# Varying a minibinder against an oomycete OB domain protein

The target is an OB domain-containing protein from Oomycota.

Target sequence: MAAPRRGGSTAKAFIGQIYAALHASSRPTPTINGVDCSRLWIQGVVVETSGEGNQCTIDDGTGVLRLELKVFLKNAPPGVDARPQLGDYIMAIGPMQKGKEAAGAVRTLLAHQVVKLDAKLHREPMWFLEVIEYWTSVASTLTA

Starting minibinder: MSEKLKKLLEKLLELYASMPEDVKEILKSLAESGDREAAEEAMKKLYKERRKKVNKILAEFGYPPFDLEEQDKEYEEYRKR

Backbone model:
Amino acid sequence: MAAPRRGGSTAKAFIGQIYAALHASSRPTPTINGVDCSRLWIQGVVVETSGEGNQCTIDDGTGVLRLELKVFLKNAPPGVDARPQLGDYIMAIGPMQKGKEAAGAVRTLLAHQVVKLDAKLHREPMWFLEVIEYWTSVASTLTA
Amino acid sequence: MSEKLKKLLEKLLELYASMPEDVKEILKSLAESGDREAAEEAMKKLYKERRKKVNKILAEFGYPPFDLEEQDKEYEEYRKR
């Protein structure tokens, strides 16, 4: 394995792609279209929150994914309630949670960044195009 | 390719057109009742139906459909722990 991809190796992904990659492999990092995705950028609507606010579940139209929020919340400014709320449209960036630790471990993204996005009508459909175009661009550079 | 993506976007925009209003209704009901579990159940049902339609649209445009049934089974296994 050559040097890891740096500075731009955050992969835009559909939750369904993450699910398929992890289902096809026992590796802790998903491989999507031949790329190891150590850091993922996902966007979706919050459809479930934990009672303590340390986890939520998002739905991006292709699947559902749990987010672990402890790291993100620990780094939030004091006095700011940064917890995602039901119905929020958010982006999240981070690795899939590694671990054997979770016998029965769910597919959980360890969120390092979370941003609440304006829930305009076109944001969700536009994300589909952004993900598709991301992987189209990756494919054009890999088929050399 | 951009014409194919424009058509895909048009179908997705049509699919999502009612979603903001449906979400607002669920959140209004949550504010009035305080029943978080009911609101989350409603939201999950709303978005589960959307996933079925998204999957069909993606298939029309040549993207492999995601196996929603397999995803649901895996989620249930998690809850059994």

None of these binders has been made or tested; all structures and binding effects are predictions.

## E10K and Y78F

With E10K and Y78F, recognition of the target is predicted to stay about the same. Binder position 10, in helix 1, makes no lasting contact with either charge. In helix 3, Phe78 rests against the target's Arg66 and Val106 just as tyrosine does, suggesting that the hydroxyl adds little. The starting design remains the incumbent, the best so far.

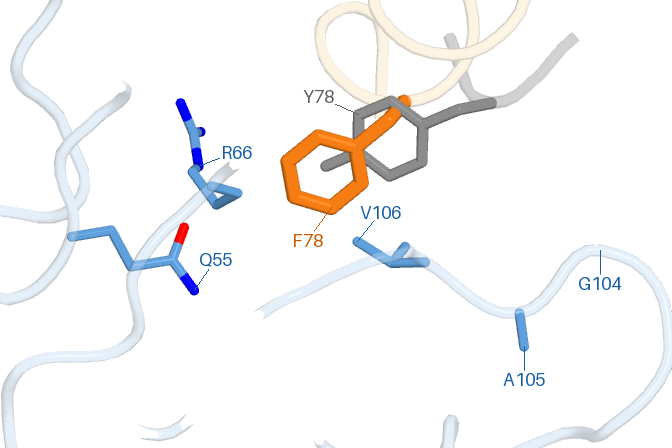
Y78F near the target's Arg66 and Val106, with the old side chain gray, the new one orange and target residues blue. Only one of the repeated predictions is pictured each time, with dashes for its possible hydrogen bonds; a bond that most other predictions lack is treated as absent in the text.

## R36K and K48Q

When R36K and K48Q are applied, binding should persist largely unchanged. Both lie in helix 2. Lysine, like arginine a hydrogen bond donor, keeps the link from position 36 to the target's Thr49. The binder's Lys48 only grazes the target's Asp59, so glutamine has little contact to lose. Neither replacement is kept.

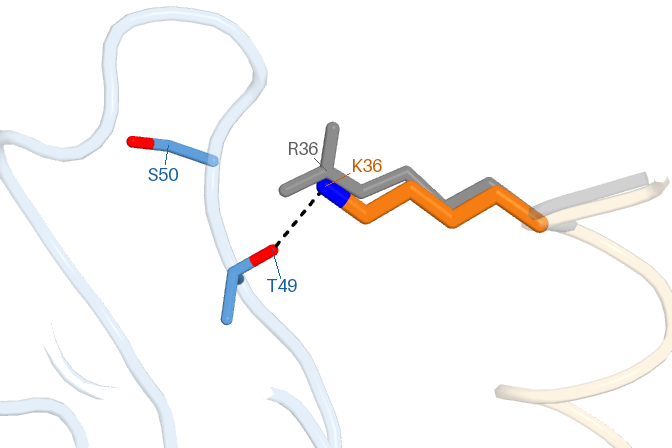
R36K beside the target's Thr49 and Ser50.

## L9Q and Y47F

The variant with L9Q and Y47F shows a predicted loss in affinity. The binder's Leu9 lies against the target's Pro125, Met126 and Leu129, whereas Gln9 reaches only Leu129. Phe47 in helix 2 retains tyrosine's contacts with the target's Val45, Val47 and Asp59. A polar amide on a greasy patch is a plausible cause, though the missing hydroxyl could also matter. Both are discarded.

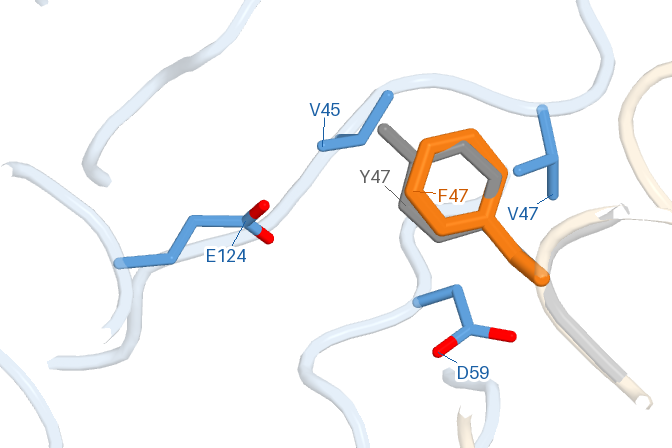
Y47F with the target's Val45, Val47, Asp59 and Glu124.

## E70R and Y78A

Carrying E70R and Y78A, the design is predicted to bind more strongly than the incumbent. In helix 3, Glu70 hardly reaches the target's His23, but the longer Arg70 lies against it and forms a hydrogen bond. Ala78 gives up tyrosine's contacts with the target's Arg66 and Val106 and touches Arg107 instead. Added reach, reduced bulk or both could be responsible. This variant becomes the incumbent.

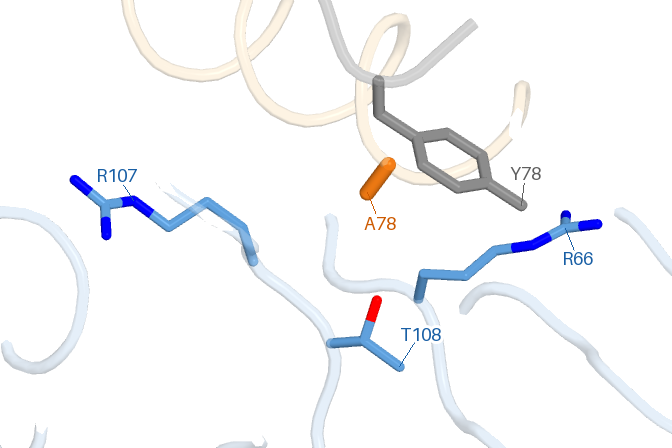
Y78A near the target's Arg66, Arg107 and Thr108, with the old binder laid onto the new pose.

## E74Q and Y75K

The E74Q and Y75K variant is expected to associate far less readily than the incumbent. The binder's Glu74 forms a salt bridge with the target's Arg107 and a hydrogen bond with His23. Its neighbor Tyr75 hydrogen bonds to the target's Glu48 and covers Thr57 and Val64. Neither replacement holds a steady contact, and the binder shifts position. Losing a charge pair and an aromatic surface together probably unseats helix 3, so the incumbent stays.

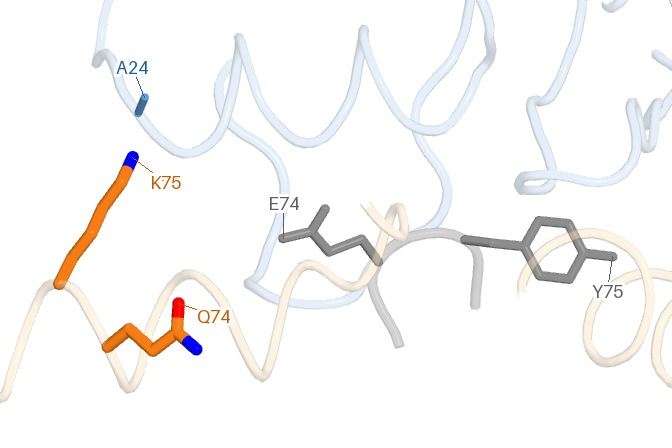
E74Q and Y75K with the target's Ala24, the old binder laid onto the new pose.

## Q71K

The binder with Q71K underperforms the incumbent by a wide margin in the prediction. Gln71, in helix 3, leans on the target's Tyr19 and hydrogen bonds to the backbone of Thr62. Lysine loses both interactions, touching only the target's Gly63 as the pose moves. The site seems to suit a neutral amide better than a charged amine, and glutamine stays.

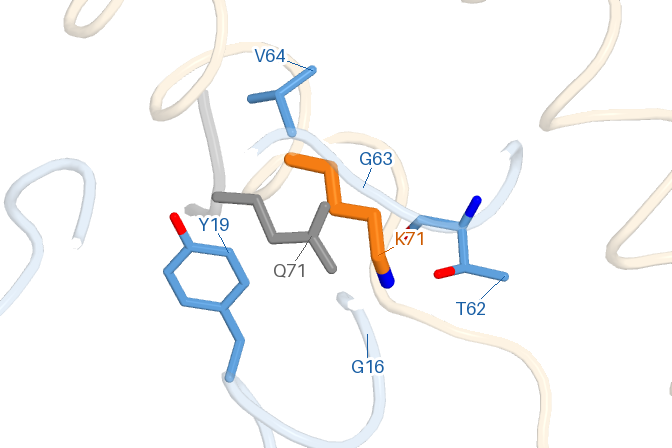
Q71K among the target's Tyr19, Thr62 and Gly63.

## K44R

Should K44R be made, predicted recognition continues essentially unaltered. Either side chain at this helix 2 position touches the target's Val47 and forms a salt bridge with Glu48. A positive charge on a long stalk appears sufficient, and the incumbent keeps its lysine.

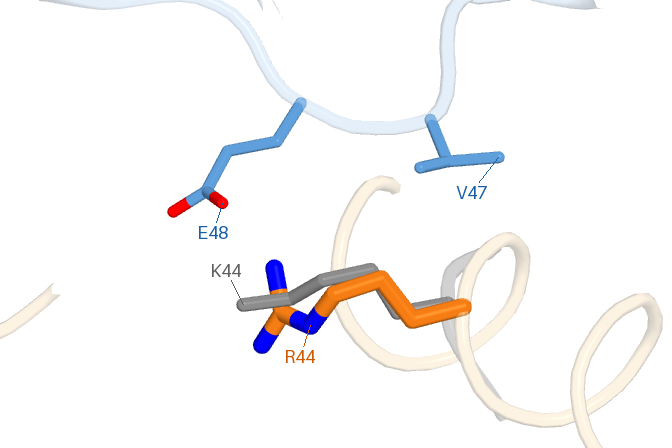
K44R beside the target's Val47 and Glu48.

## Y47R and A78E

With Y47R and A78E applied, binding should hold at about the same strength. Arg47 preserves tyrosine's packing and adds salt bridges to the target's Asp59 and Glu124. Glu78 hydrogen bonds to the target's Thr108 and the backbone of Arg107. However, the binder's Arg50 loses its salt bridge to Glu124, and its Arg70 loses the hydrogen bond to the target's His23. The gains and losses may cancel, and the pair is not adopted.

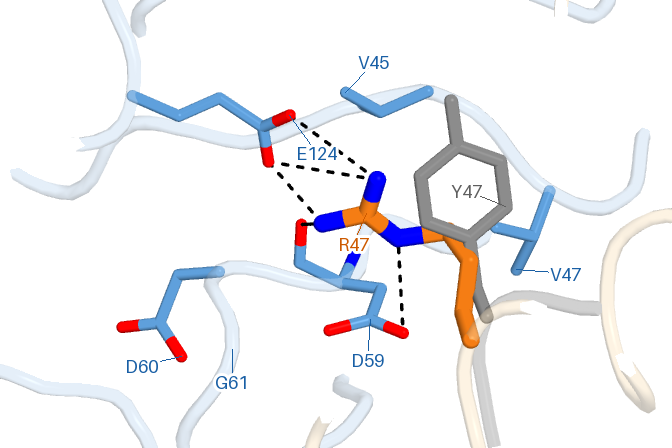
Y47R with the target's Val45, Val47, Asp59 and Glu124.

## L13I

L13I brings a predicted gain in affinity. Leucine and isoleucine at this helix 1 position both meet the target's His122 and Pro125, and a few contacts elsewhere disappear. Isoleucine branches closer to the backbone and might fit more snugly, but the contacts do not explain the gain. The replacement joins the incumbent.

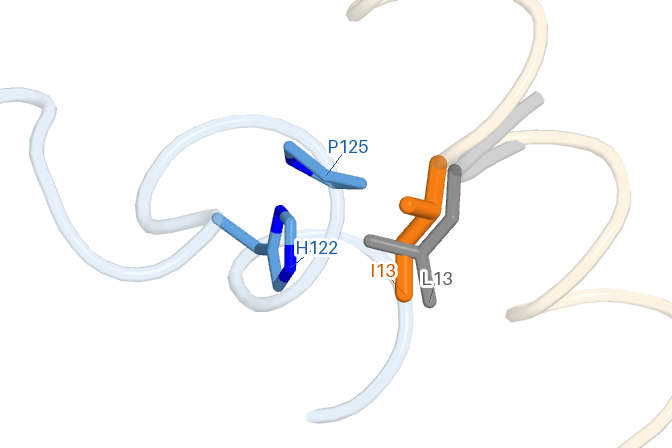
L13I against the target's His122 and Pro125.

## A39Y and R70T

Carrying A39Y and R70T, the design is probably a much weaker binder than the incumbent. Ala39 in helix 2 just brushes the target's Leu86, while the binder's Arg70 rests on the target's His23. The variant cannot be placed reliably, so its contacts are unknown. Tyrosine may crowd the interface, or threonine may fall short of the histidine. Neither is carried forward.

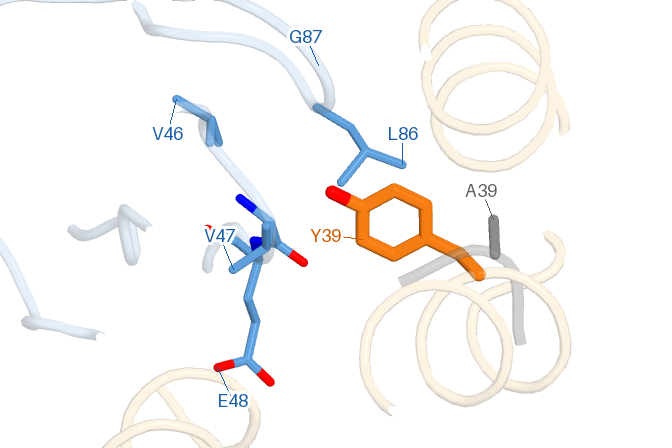
A39Y near the target's Val47, Glu48 and Leu86, with the variant laid onto the earlier design's pose.

## R50T

The R50T variant is modelled as associating much less readily than the incumbent. Arg50 in helix 2 forms a salt bridge with the target's Glu124, while short, neutral threonine makes no stable contact. The pose changes, and the binder's Arg51 pairs with Glu124 instead. This suggests that the original charge pair helps position the binder. Arginine is retained.

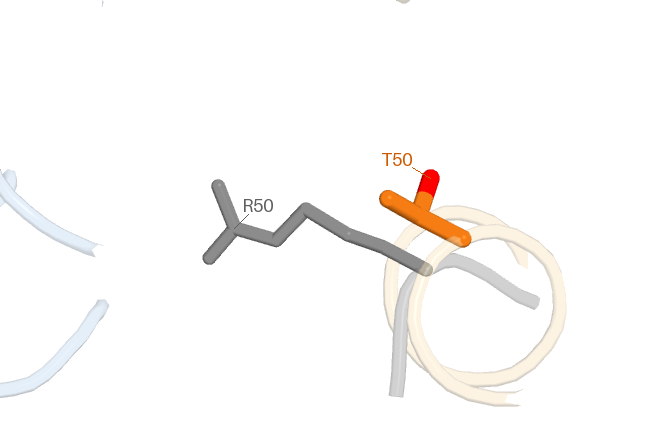
R50T, with the old binder laid onto the new pose and no target residue close enough to draw.

## L27F

The binder with L27F is predicted to match the incumbent. Leu27 in helix 1 only skims the target's Leu86, whereas phenylalanine settles against Leu86 and Gly87. There seems to be room for a ring here but little reward for it, and leucine stays.

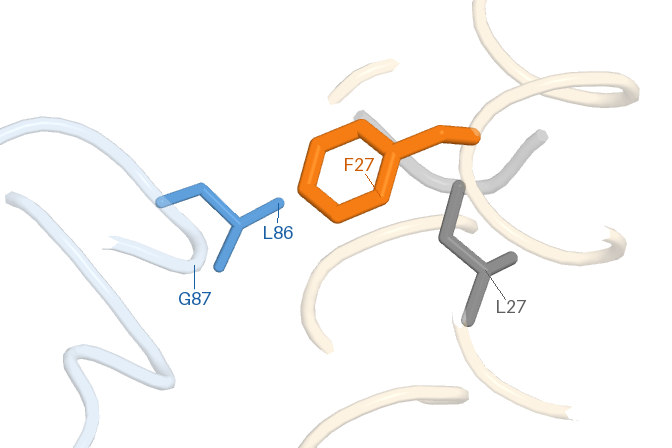
L27F beside the target's Leu86 and Gly87.

## Q71W

Should Q71W be made, recognition is expected to deteriorate. Tryptophan spreads across the target's Tyr19, Ala20 and His23, but lacks glutamine's hydrogen bond to the Thr62 backbone. The binder's Arg51 also stops packing against the target's Asp59 and Gly63. As lysine loses the same hydrogen bond, that bond looks more valuable than extra surface. The incumbent stands.

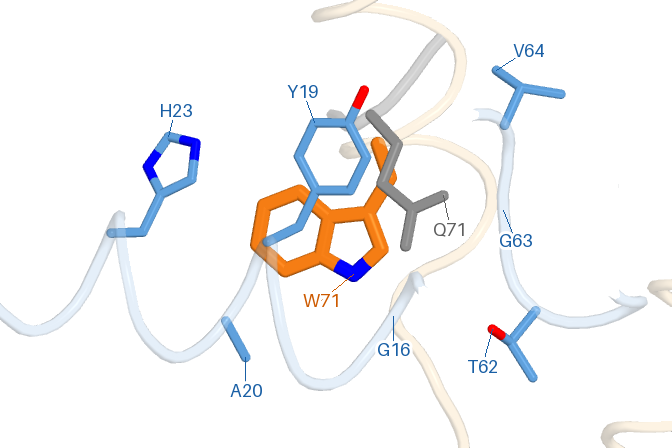
Q71W among the target's Tyr19, Ala20, His23 and Thr62.

## R50Q

When R50Q is applied, binding should weaken sharply. Glutamine is longer than threonine, yet it too loses the salt bridge to the target's Glu124 and finds no lasting contact. The binder again shifts. Both results point to a need for positive charge within reach of that glutamate, and Arg50 remains.

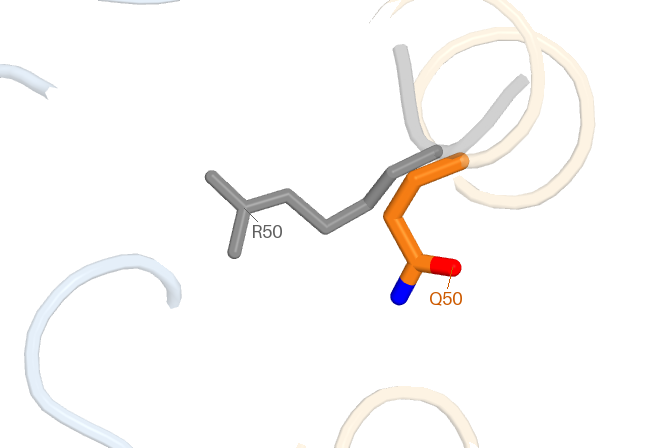
R50Q, with the old binder laid onto the new pose and no target residue near enough to show.

## A78L

A78L yields no clear change in predicted affinity. In the incumbent, Ala78 touches the target's Ala105 and Val106, while leucine contacts Arg66 instead. This part of helix 3 appears able to trade one neighbor for another at little cost. Alanine is kept.

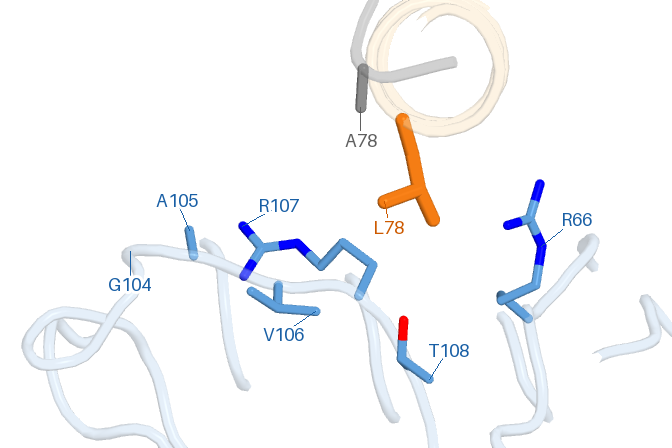
A78L near the target's Arg66, Ala105 and Val106.

## V23R and R36K

Carrying V23R and R36K, the design is predicted to be a stronger binder than the incumbent. Val23 in helix 1 has no regular contact, but Arg23 reaches the target's Val45 and forms a salt bridge with Glu124. The binder's Arg50 gives up its own bridge to that glutamate, while its Tyr47 gains a hydrogen bond to it. Lys36 preserves arginine's hydrogen bonds to the target's Thr49. The new contacts center on Glu124, although neither replacement is tested alone. Both enter the incumbent.

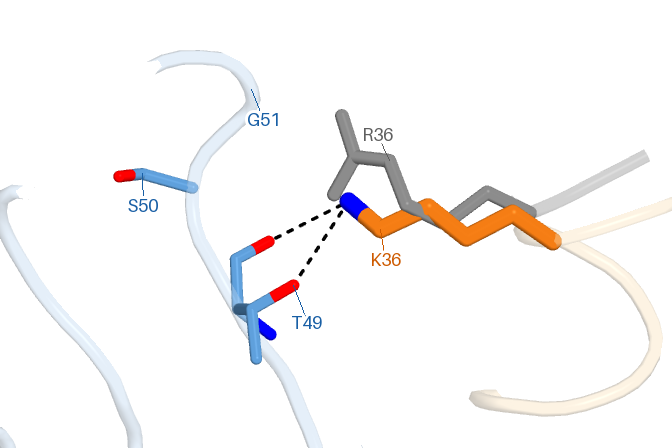
R36K with the target's Thr49, Ser50 and Gly51.

## V54H

The V54H variant is expected to associate about as readily as the incumbent. Val54 in helix 2 sits against the target's Gly61 and Phe128, and histidine keeps both while adding Thr62. The site apparently accommodates a larger, more polar group without benefiting from it. Valine stays.

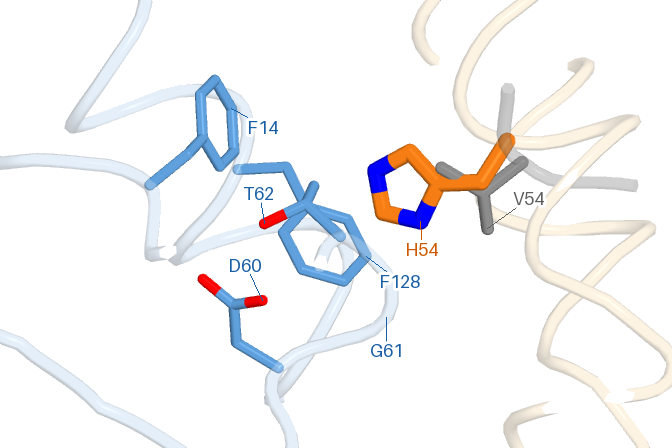
V54H among the target's Gly61, Thr62 and Phe128.

## L27I

The binder with L27I matches the incumbent in predicted binding. Leucine and isoleucine both touch the target's Leu86. Together with the phenylalanine result, this suggests that position 27 accepts several hydrophobic shapes. The incumbent is unchanged.

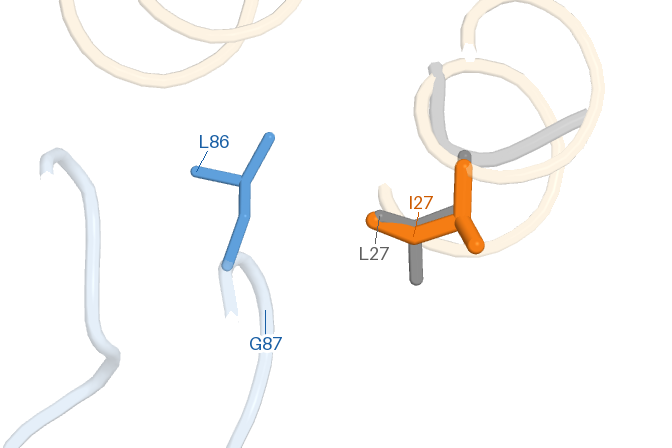
L27I beside the target's Leu86 and Gly87.

## The resulting design

The best design overall carries L13I, V23R, R36K, E70R and Y78A. It is predicted to bind far better than the starting minibinder, and its interface is modelled with confidence.

Final sequence: MSEKLKKLLEKLIELYASMPEDRKEILKSLAESGDKEAAEEAMKKLYKERRKKVNKILAEFGYPPFDLERQDKEYEEARKR

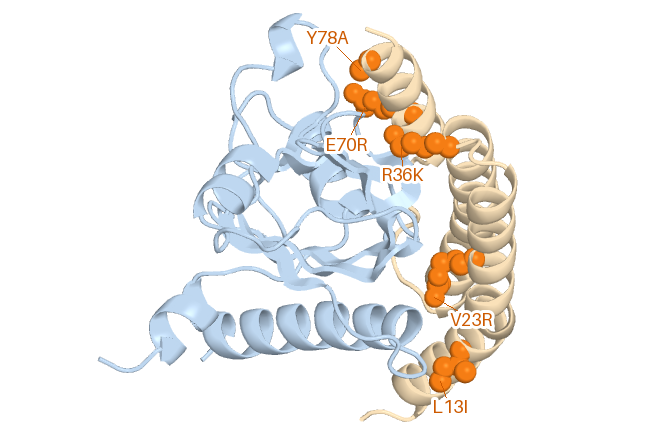
The whole final complex, with the target pale blue, the binder pale orange and side chains that differ from the start as orange spheres.

## What this target wants from a binder

The predictions favor a hydrophobic face on helix 1, where the binder's Leu5, Leu9, Leu12, Ile13 and Tyr16 cover the target's helix around Pro125, Phe128 and Leu129. Isoleucine is preferred to leucine at 13, and a polar residue at 9 is suspect.

They also favor positive charge facing the target's acidic residues: the binder's Arg23 at Glu124, Arg51 at Asp59, and lysine or arginine at 44 by Glu48. Arg50 is worth keeping, since both neutral replacements fare very badly, though they were tried before Arg23 took over its salt bridge. The binder's Met43 and Tyr47 supply packing on the target's Val47.

On helix 3, the favored binder residues are Arg70 against the target's His23, Gln71 bonding to the backbone of Thr62, Glu74 pairing with Arg107, and Tyr75 covering Thr57 and Val64. The predictions argue against lysine or tryptophan at 71, and against the pairs E74Q with Y75K and A39Y with R70T. Binder positions 27, 54 and 78 are more forgiving, but extra bulk there brings no predicted advantage.